User: The target is a DUF3783 domain-containing protein from Eubacteriales: MANNAHILLFHVESLKAAHIESLCKNLSIRTSRIKLADYSQKLAYLAGIPGFLREDTDYTGPEFPSEMMVFANMADMLDQFLSEYKKSGIPPIGLKAVITPHNIFWSAADLYEELFKEHQAFQKK

The starting nanobody, numbered sequentially along its chain: QVQLQESGGGLVQAGGSLRLSCTTSGRTSRIVVISWFRQAPGEEREFVGAILLDNGRTYYADSVKGRFTISRDNAKNTFYLQMNSLKTEDTAVYYCAAFVAVSPNNPEDMDQYWGQGTQVTVSS

Predicted starting complex, target first:
């Protein structure tokens, strides 16, 4: 199958993002740095799925407090990517999600809120 | 394999209504999403709306929210797009599509199956 793996980066500083992009290039994984104005857009659009056009509404909320990394079409490559990321020495990103049929129509901002709540719940147990 | 057939297109005056139907057949048990898309001449195909089959939640493009509604007839594997307050900008070929899980081991992988489309023309 053609490699359609795609990783979306939110609030990752430029140098760290460049290191992640270099790792992804070696694995034939596409990467996108998502602009703040696009945080209100559907994940399907941000992942580049055909037929999803940018909607006119810009995101007007604050920058995400933390980094977020979102995986699209990773198939069996997710475990390989995570292993190579750990070997690379790049500092970890705590909020991670896979695009699914249930969240593909969510905005990135809605996904972030859900991941943040889940992350906080684990840390308070 | 999934087959989809759209029907219900036609000519309607602005402000009018139409209901499109999408009938699914074949191996339909693995369908996870039914979506509607449209394509006007010379433009890219664009998302209109979707329904998740496991919980019935619906999602719409901003351009059609409040005017279009997706529903399902569980008994017949038929999905409807009710289009109200139609505008000339809604003129397009409308497609239904099924997103089908490829494997239980990789739920993020989905195949897409498309109908042949039905023309909707909104005149002023």
């Amino acid at each position: 199958m053609a490699n359609n793996a795609h990783i979306l980066l939110f609030h990752v500083e430029s140098l760290k993002a460049a290191h992640i992009e270099s790792l992804c290039k070696n694995l034939s994984i596409r990467t996108s740095r998502i602009k703040l104005a696009d945080y209100s857009q559907k994940l399907a659009y941000l992942a580049g799925i055909p037929g999803f056009l940018r909607e006119d509404t810009d995101y007007t909320g604050p920058e995400f407090p933390s980094e977020m990394m979102v995986f699209a079409n990773m198939a069996d490559m997710l475990d390989q990517f995570l292993s190579e990321y750990k070997k690379s020495g790049i500092p970890p990103i705590g909020l991670k999600a896979v695009i699914t049929p249930h969240n593909i129509f969510w905005s990135a901002a809605d996904l972030y809120e859900e991941l943040f709540k889940e992350h906080q719940a684990f840390q308070k147990k | 394999q999934v087959q989809l057939q759209e029907s219900g297109g036609g000519l309607v005056q602005a402000g009018g209504s139409l209901r499109l139907s999408c009938t699914t057949s074949g191996r339909t048990s693995r369908i996870v999403v039914i979506s509607w898309f449209r394509q006007a001449p010379g433009e890219e195909r664009e998302f209109v709306g979707a329904i998740l089959l496991d919980n019935g939640r619906t999602y719409y493009a901003d351009s059609v929210k409040g005017r279009f509604t997706i529903s399902r007839d569980n008994a017949k594997n038929t999905f409807y797009l009710q289009m109200n307050s139609l505008k000339t900008e809604d003129t397009a070929v409308y497609y239904c599509a099924a997103f089908v899980a490829v494997s239980p081991n990789n739920p993020e992988d989905m195949d897409q199956y498309w109908g042949q489309g039905t023309q909707v023309t909104v005149s002023s």

All structures and outcomes here are computed predictions, without experimental confirmation.

What does V33Y+Y59V do to the nanobody?

Model: V33 in CDR1 and Y59 in CDR2 both rest on target F105, and Y59 also meets target W106. The design ranks far worse, with no reliable binding pose. Crowding at 33 or lost packing at 59 could be responsible.

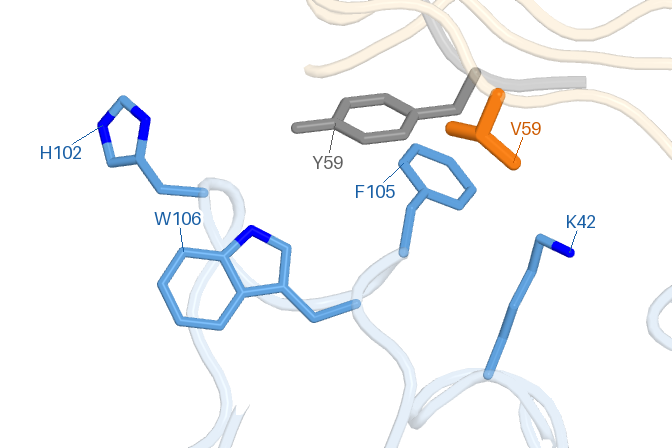
Y59V beside target K42, H102, F105 and W106, with the old side chain gray, the new one orange and the target blue. These views use one predicted model apiece and draw its polar contacts as dashes; only those that persist from model to model count as bonds in the text.

User: What about D54N?

Model: D54 in CDR2 lies against target H102 and hydrogen-bonds to it. The substitution is expected to hurt, and the pose becomes uncertain. Asparagine is similar in size but neutral, suggesting that the histidine prefers a carboxylate partner.

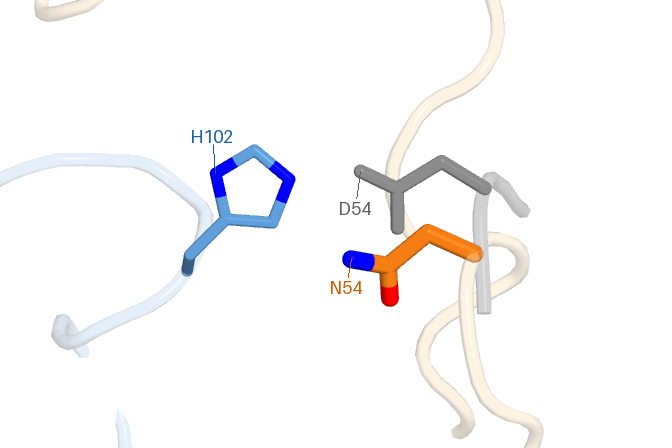
D54N beside target H102.

User: And D54F?

Model: This replaces the same partner of target H102, and scores far below the parent. No convincing complex emerges, plausibly because the bulky ring offers neither charge nor a hydrogen bond.

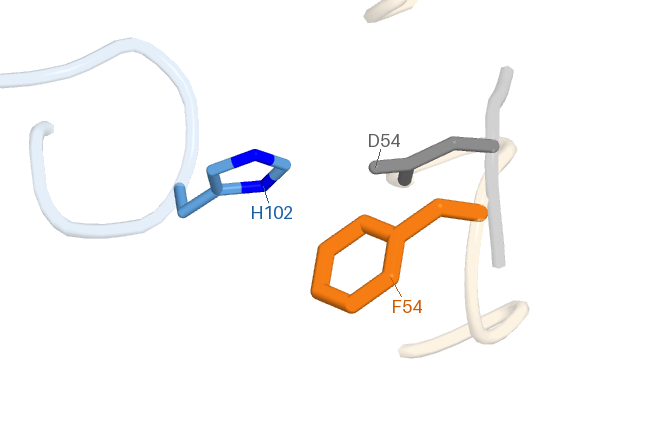
D54F beside target H102.

User: How does Q112L fare?

Model: Q112 in CDR3 only grazes target I49. The design ranks better and becomes the parent. L112 makes no consistent target contact, but binder F99 now meets target F105, so the benefit may come indirectly from how CDR3 sits.

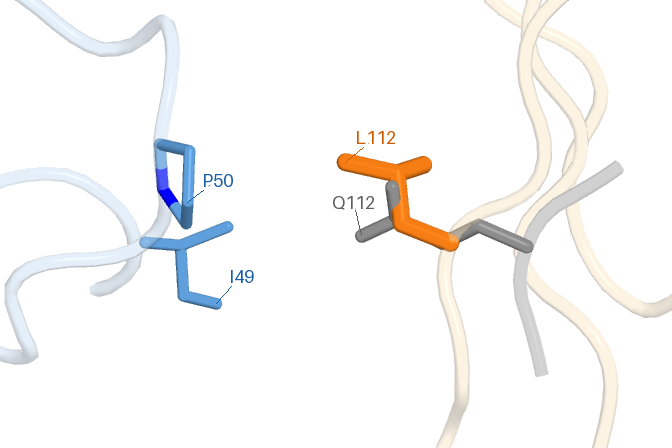
Q112L near target I49 and P50.

User: What happens with A50T+D111S?

Model: A50 in CDR2 sits against target F105, while D111 in CDR3 brushes target M1. The pair is predicted to destabilize the complex greatly, leaving no dependable pose. Branched threonine may crowd the ring, though the serine could also contribute.

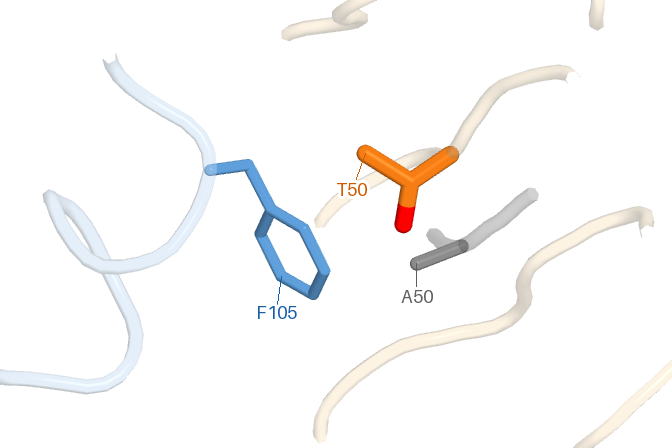
A50T beside target F105.

User: And L52H+Y59L?

Model: In CDR2, L52 contacts target H102 and F105, and Y59 contacts target F105 and W106. The design ranks far worse and cannot be placed confidently. A polar histidine and the loss of tyrosine's ring may together disrupt this aromatic contact patch.

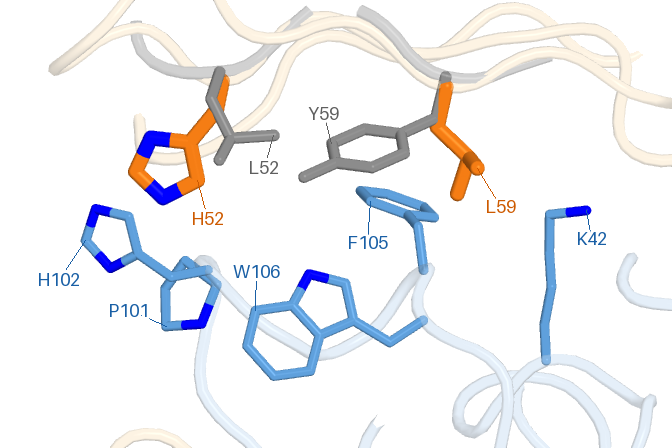
L52H+Y59L laid onto the parent's pose, with target K42, P101, H102, F105 and W106.

User: What about Y59D alone?

Model: The tyrosine being replaced leans on target F105 and W106. This substitution is expected to reduce affinity. D59 keeps target F105 and forms a salt bridge with target K42, and binder R57 gains a hydrogen bond to the target H102 backbone. However, the target W106 contact disappears, binder D62 leaves target E55, and binder F99 leaves target F105. The new polar contacts apparently cannot offset the cost of a charge here.

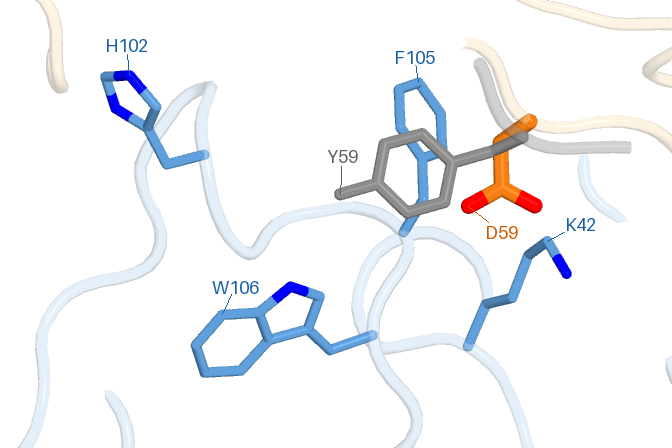
Y59D among target K42, H102, F105 and W106.

User: How about A50Y+N55V?

Model: In CDR2, A50 touches target F105, and N55 skims target H102. The design scores far below the parent, without a trustworthy pose. As with threonine, position 50 may lack room, although neither enlargement is tested alone.

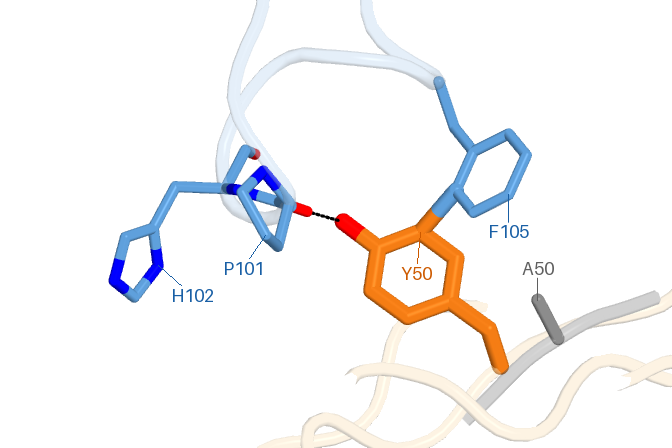
A50Y near target P101, H102 and F105.

User: What does V33I+L52I do?

Model: Both old residues contact target F105, and L52 also meets target H102. The pair is expected to enhance affinity and is carried forward. I33 spans target P101 and F105, I52 retains only target H102, and binder D109 gains a hydrogen bond to the target M74 backbone. The extra carbon at 33 may fill a gap, but the credit cannot be divided.

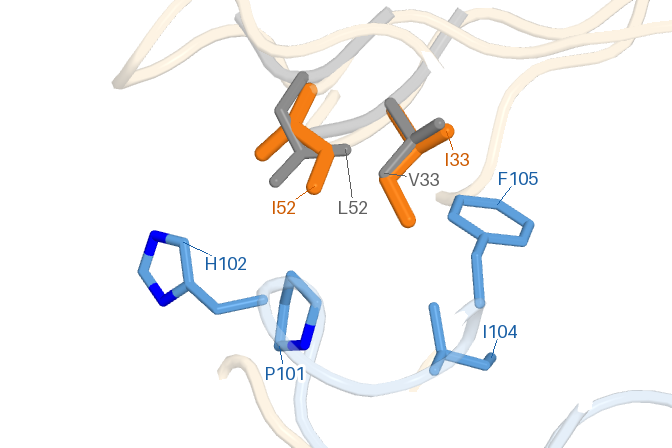
V33I+L52I beside target P101, H102, I104 and F105.

User: And Y59N?

Model: In this parent, Y59 rests on target F105 and W106 and hydrogen-bonds to the latter. The design ranks about level, and the parent stays. N59 keeps only target F105, and binder D62 loses target E55. Those lost contacts thus seem dispensable, hinting that charge explains aspartate's penalty, though the parents differ.

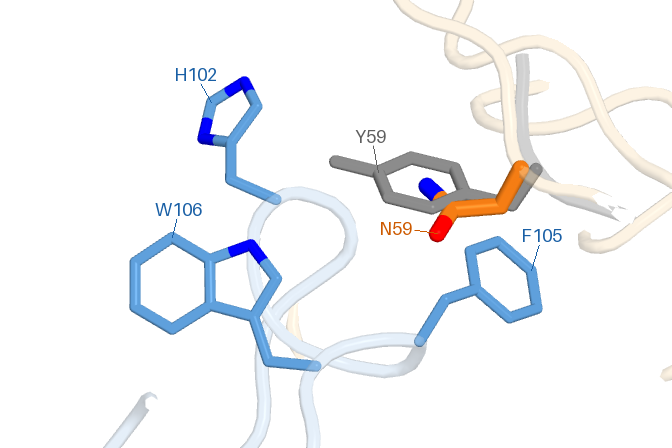
Y59N beside target H102, F105 and W106.

User: What about I52W+N55H?

Model: I52 lies against target H102, which N55 scarcely reaches. The pair is expected to hurt badly. W52 meets target F105 and hydrogen-bonds to the target P101 backbone, while H55 has no lasting contact. Binder D54 loses its packing against target H102, and binder Y59 trades target W106 for K42. The large indole may be displacing its CDR2 neighbours.

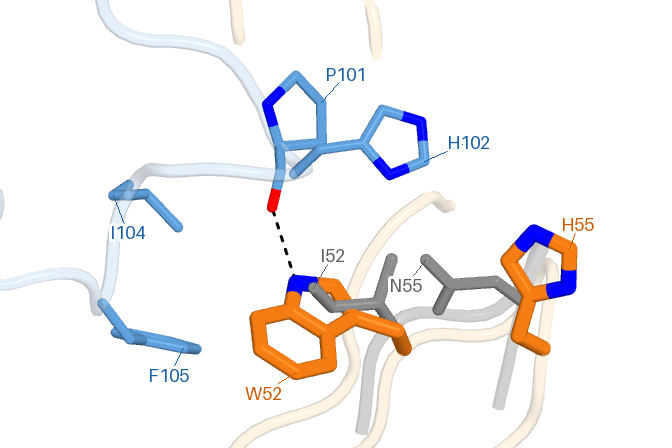
I52W+N55H near target P101, H102, I104 and F105.

User: How does D109T compare?

Model: D109 in CDR3 hydrogen-bonds to the backbone of target M74 and A75 and rests against the latter. The design scores about the same and is not adopted. T109 preserves both interactions with target A75, which apparently suffices.

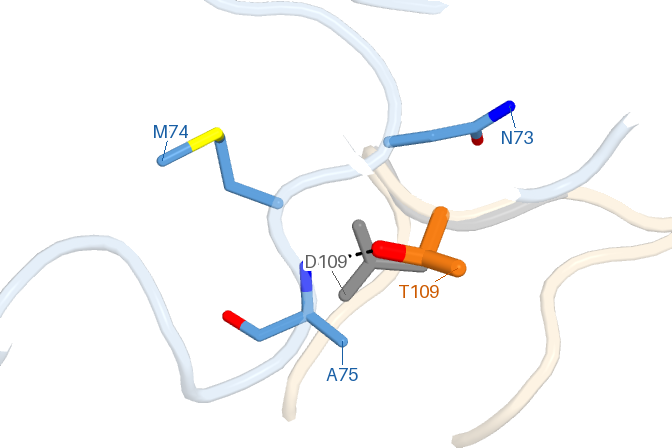
D109T beside target N73, M74 and A75.

User: And I52L+L112G?

Model: I52 contacts target H102, while L112 lightly brushes target I49 and P50. The design ranks far worse, with its pose unresolved. Earlier parents tolerate leucine at 52, so suspicion falls on glycine loosening CDR3, although L52 might also fit poorly with binder I33.

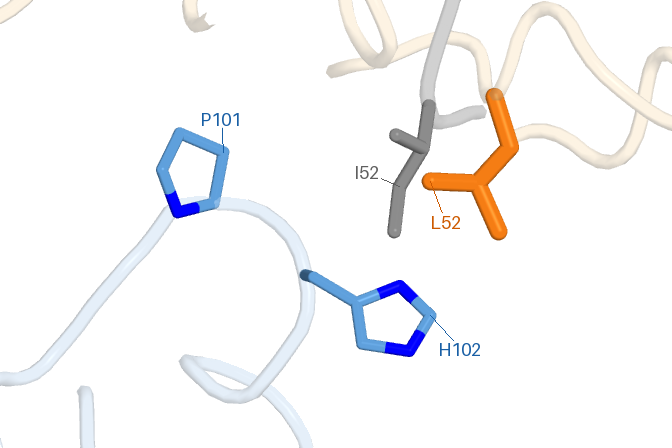
I52L beside target P101 and H102.

User: What happens with I33L+N106V?

Model: I33 sits on target P101 and F105, and N106 in CDR3 grazes target A75. The design scores below the parent. L33 keeps both partners, while V106 has no stable contact. Binder F99 gains target I49, but binder D62 loses target E55 and binder D109 loses its bond to target M74. Similar losses are tolerated in other designs, so the contacts do not clearly explain the drop.

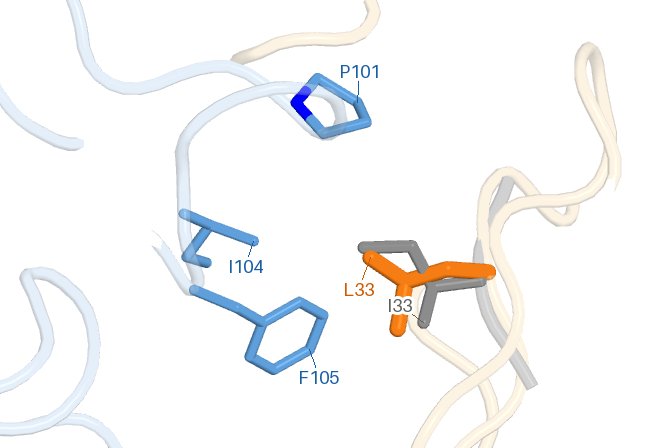
I33L near target P101, I104 and F105.

User: What about I52Y+F99D?

Model: I52 touches target H102, and F99 in CDR3 nestles against target F52 and F105. The pair is predicted to destabilize the complex severely, and no reliable pose remains. Aspartate puts a charge against aromatic rings and tyrosine may crowd CDR2, so either could be costly.

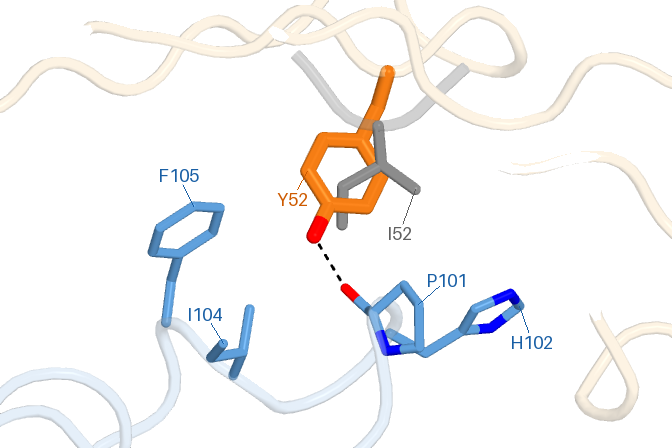
I52Y near target P101, H102, I104 and F105.

User: And I33W?

Model: I33 bridges target P101 and F105. The substitution is expected to reduce affinity sharply. The binder has no settled placement, probably because tryptophan overfills a space that accommodates valine or isoleucine.

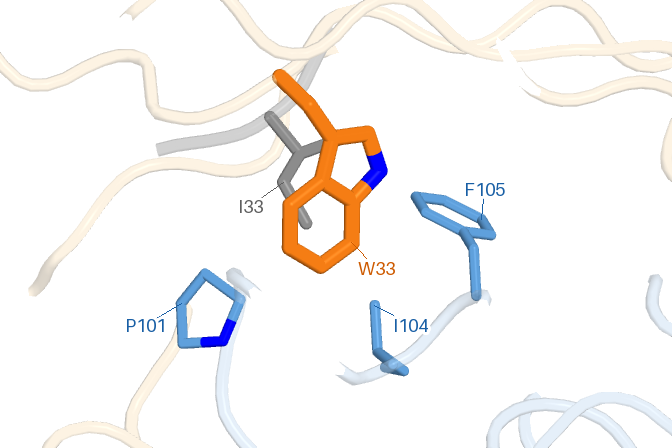
I33W beside target P101, I104 and F105.

User: How does F99W+E108N fare?

Model: In CDR3, F99 contacts target F52 and F105, and E108 contacts target V98 and T100. The pair is expected to help and is kept. Both positions retain their partners, with W99 adding target I49 and I104 and N108 adding target P101. Binder I52 shifts from target H102 to F105, binder Y60 gains a backbone hydrogen bond to target K42, and binder D109 loses its bond to target M74. The larger ring plausibly covers more hydrophobic surface, though neither substitution is isolated.

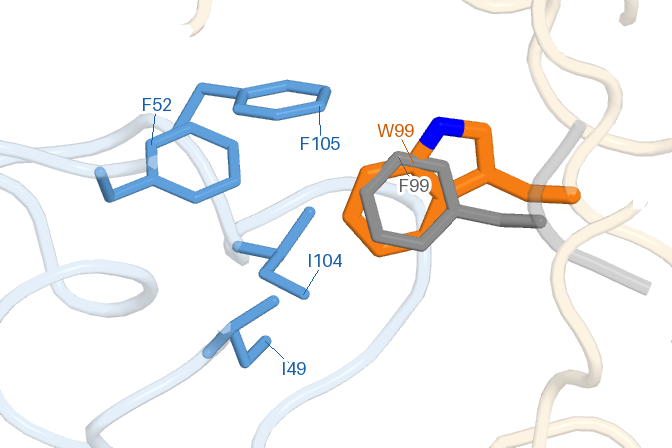
F99W among target I49, F52, I104 and F105.

User: Which design ranks best overall?

Model: The one carrying V33I+L52I+F99W+E108N+Q112L, which ranks far better than the start and has a confidently predicted interface: QVQLQESGGGLVQAGGSLRLSCTTSGRTSRIVIISWFRQAPGEEREFVGAIILDNGRTYYADSVKGRFTISRDNAKNTFYLQMNSLKTEDTAVYYCAAWVAVSPNNPNDMDLYWGQGTQVTVSS

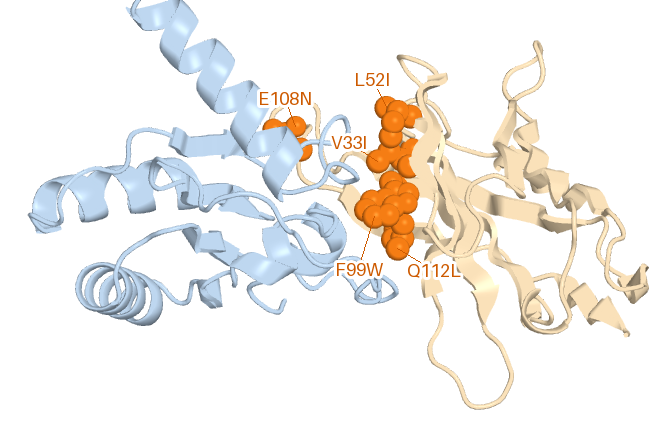
The whole final complex, with the target pale blue, the binder pale orange and side chains that differ from the start as orange spheres.

User: What does this target want from a binder?

Model: The predictions favor a snug hydrophobic surround for target F105, supplied by binder I33, F47, A50, I52, Y59 and W99. Framework F37 and F47 join W99 against target F52, while binder V32, I33, N108 and M110 cover target P101.

On the binder, they favor compact aliphatic side chains at 33 and 52, alanine at 50, a large aromatic at 99, and aspartate at 54 facing target H102. Leucine is favored at 112, probably indirectly. Position 59 accepts tyrosine or asparagine, and 109 aspartate or threonine.

They disfavor tryptophan at 33, asparagine or phenylalanine at 54, and aspartate at 59. Paired substitutions also argue, less directly, against bulk at 50, aromatic rings at 52, negative charge at 99 and glycine at 112.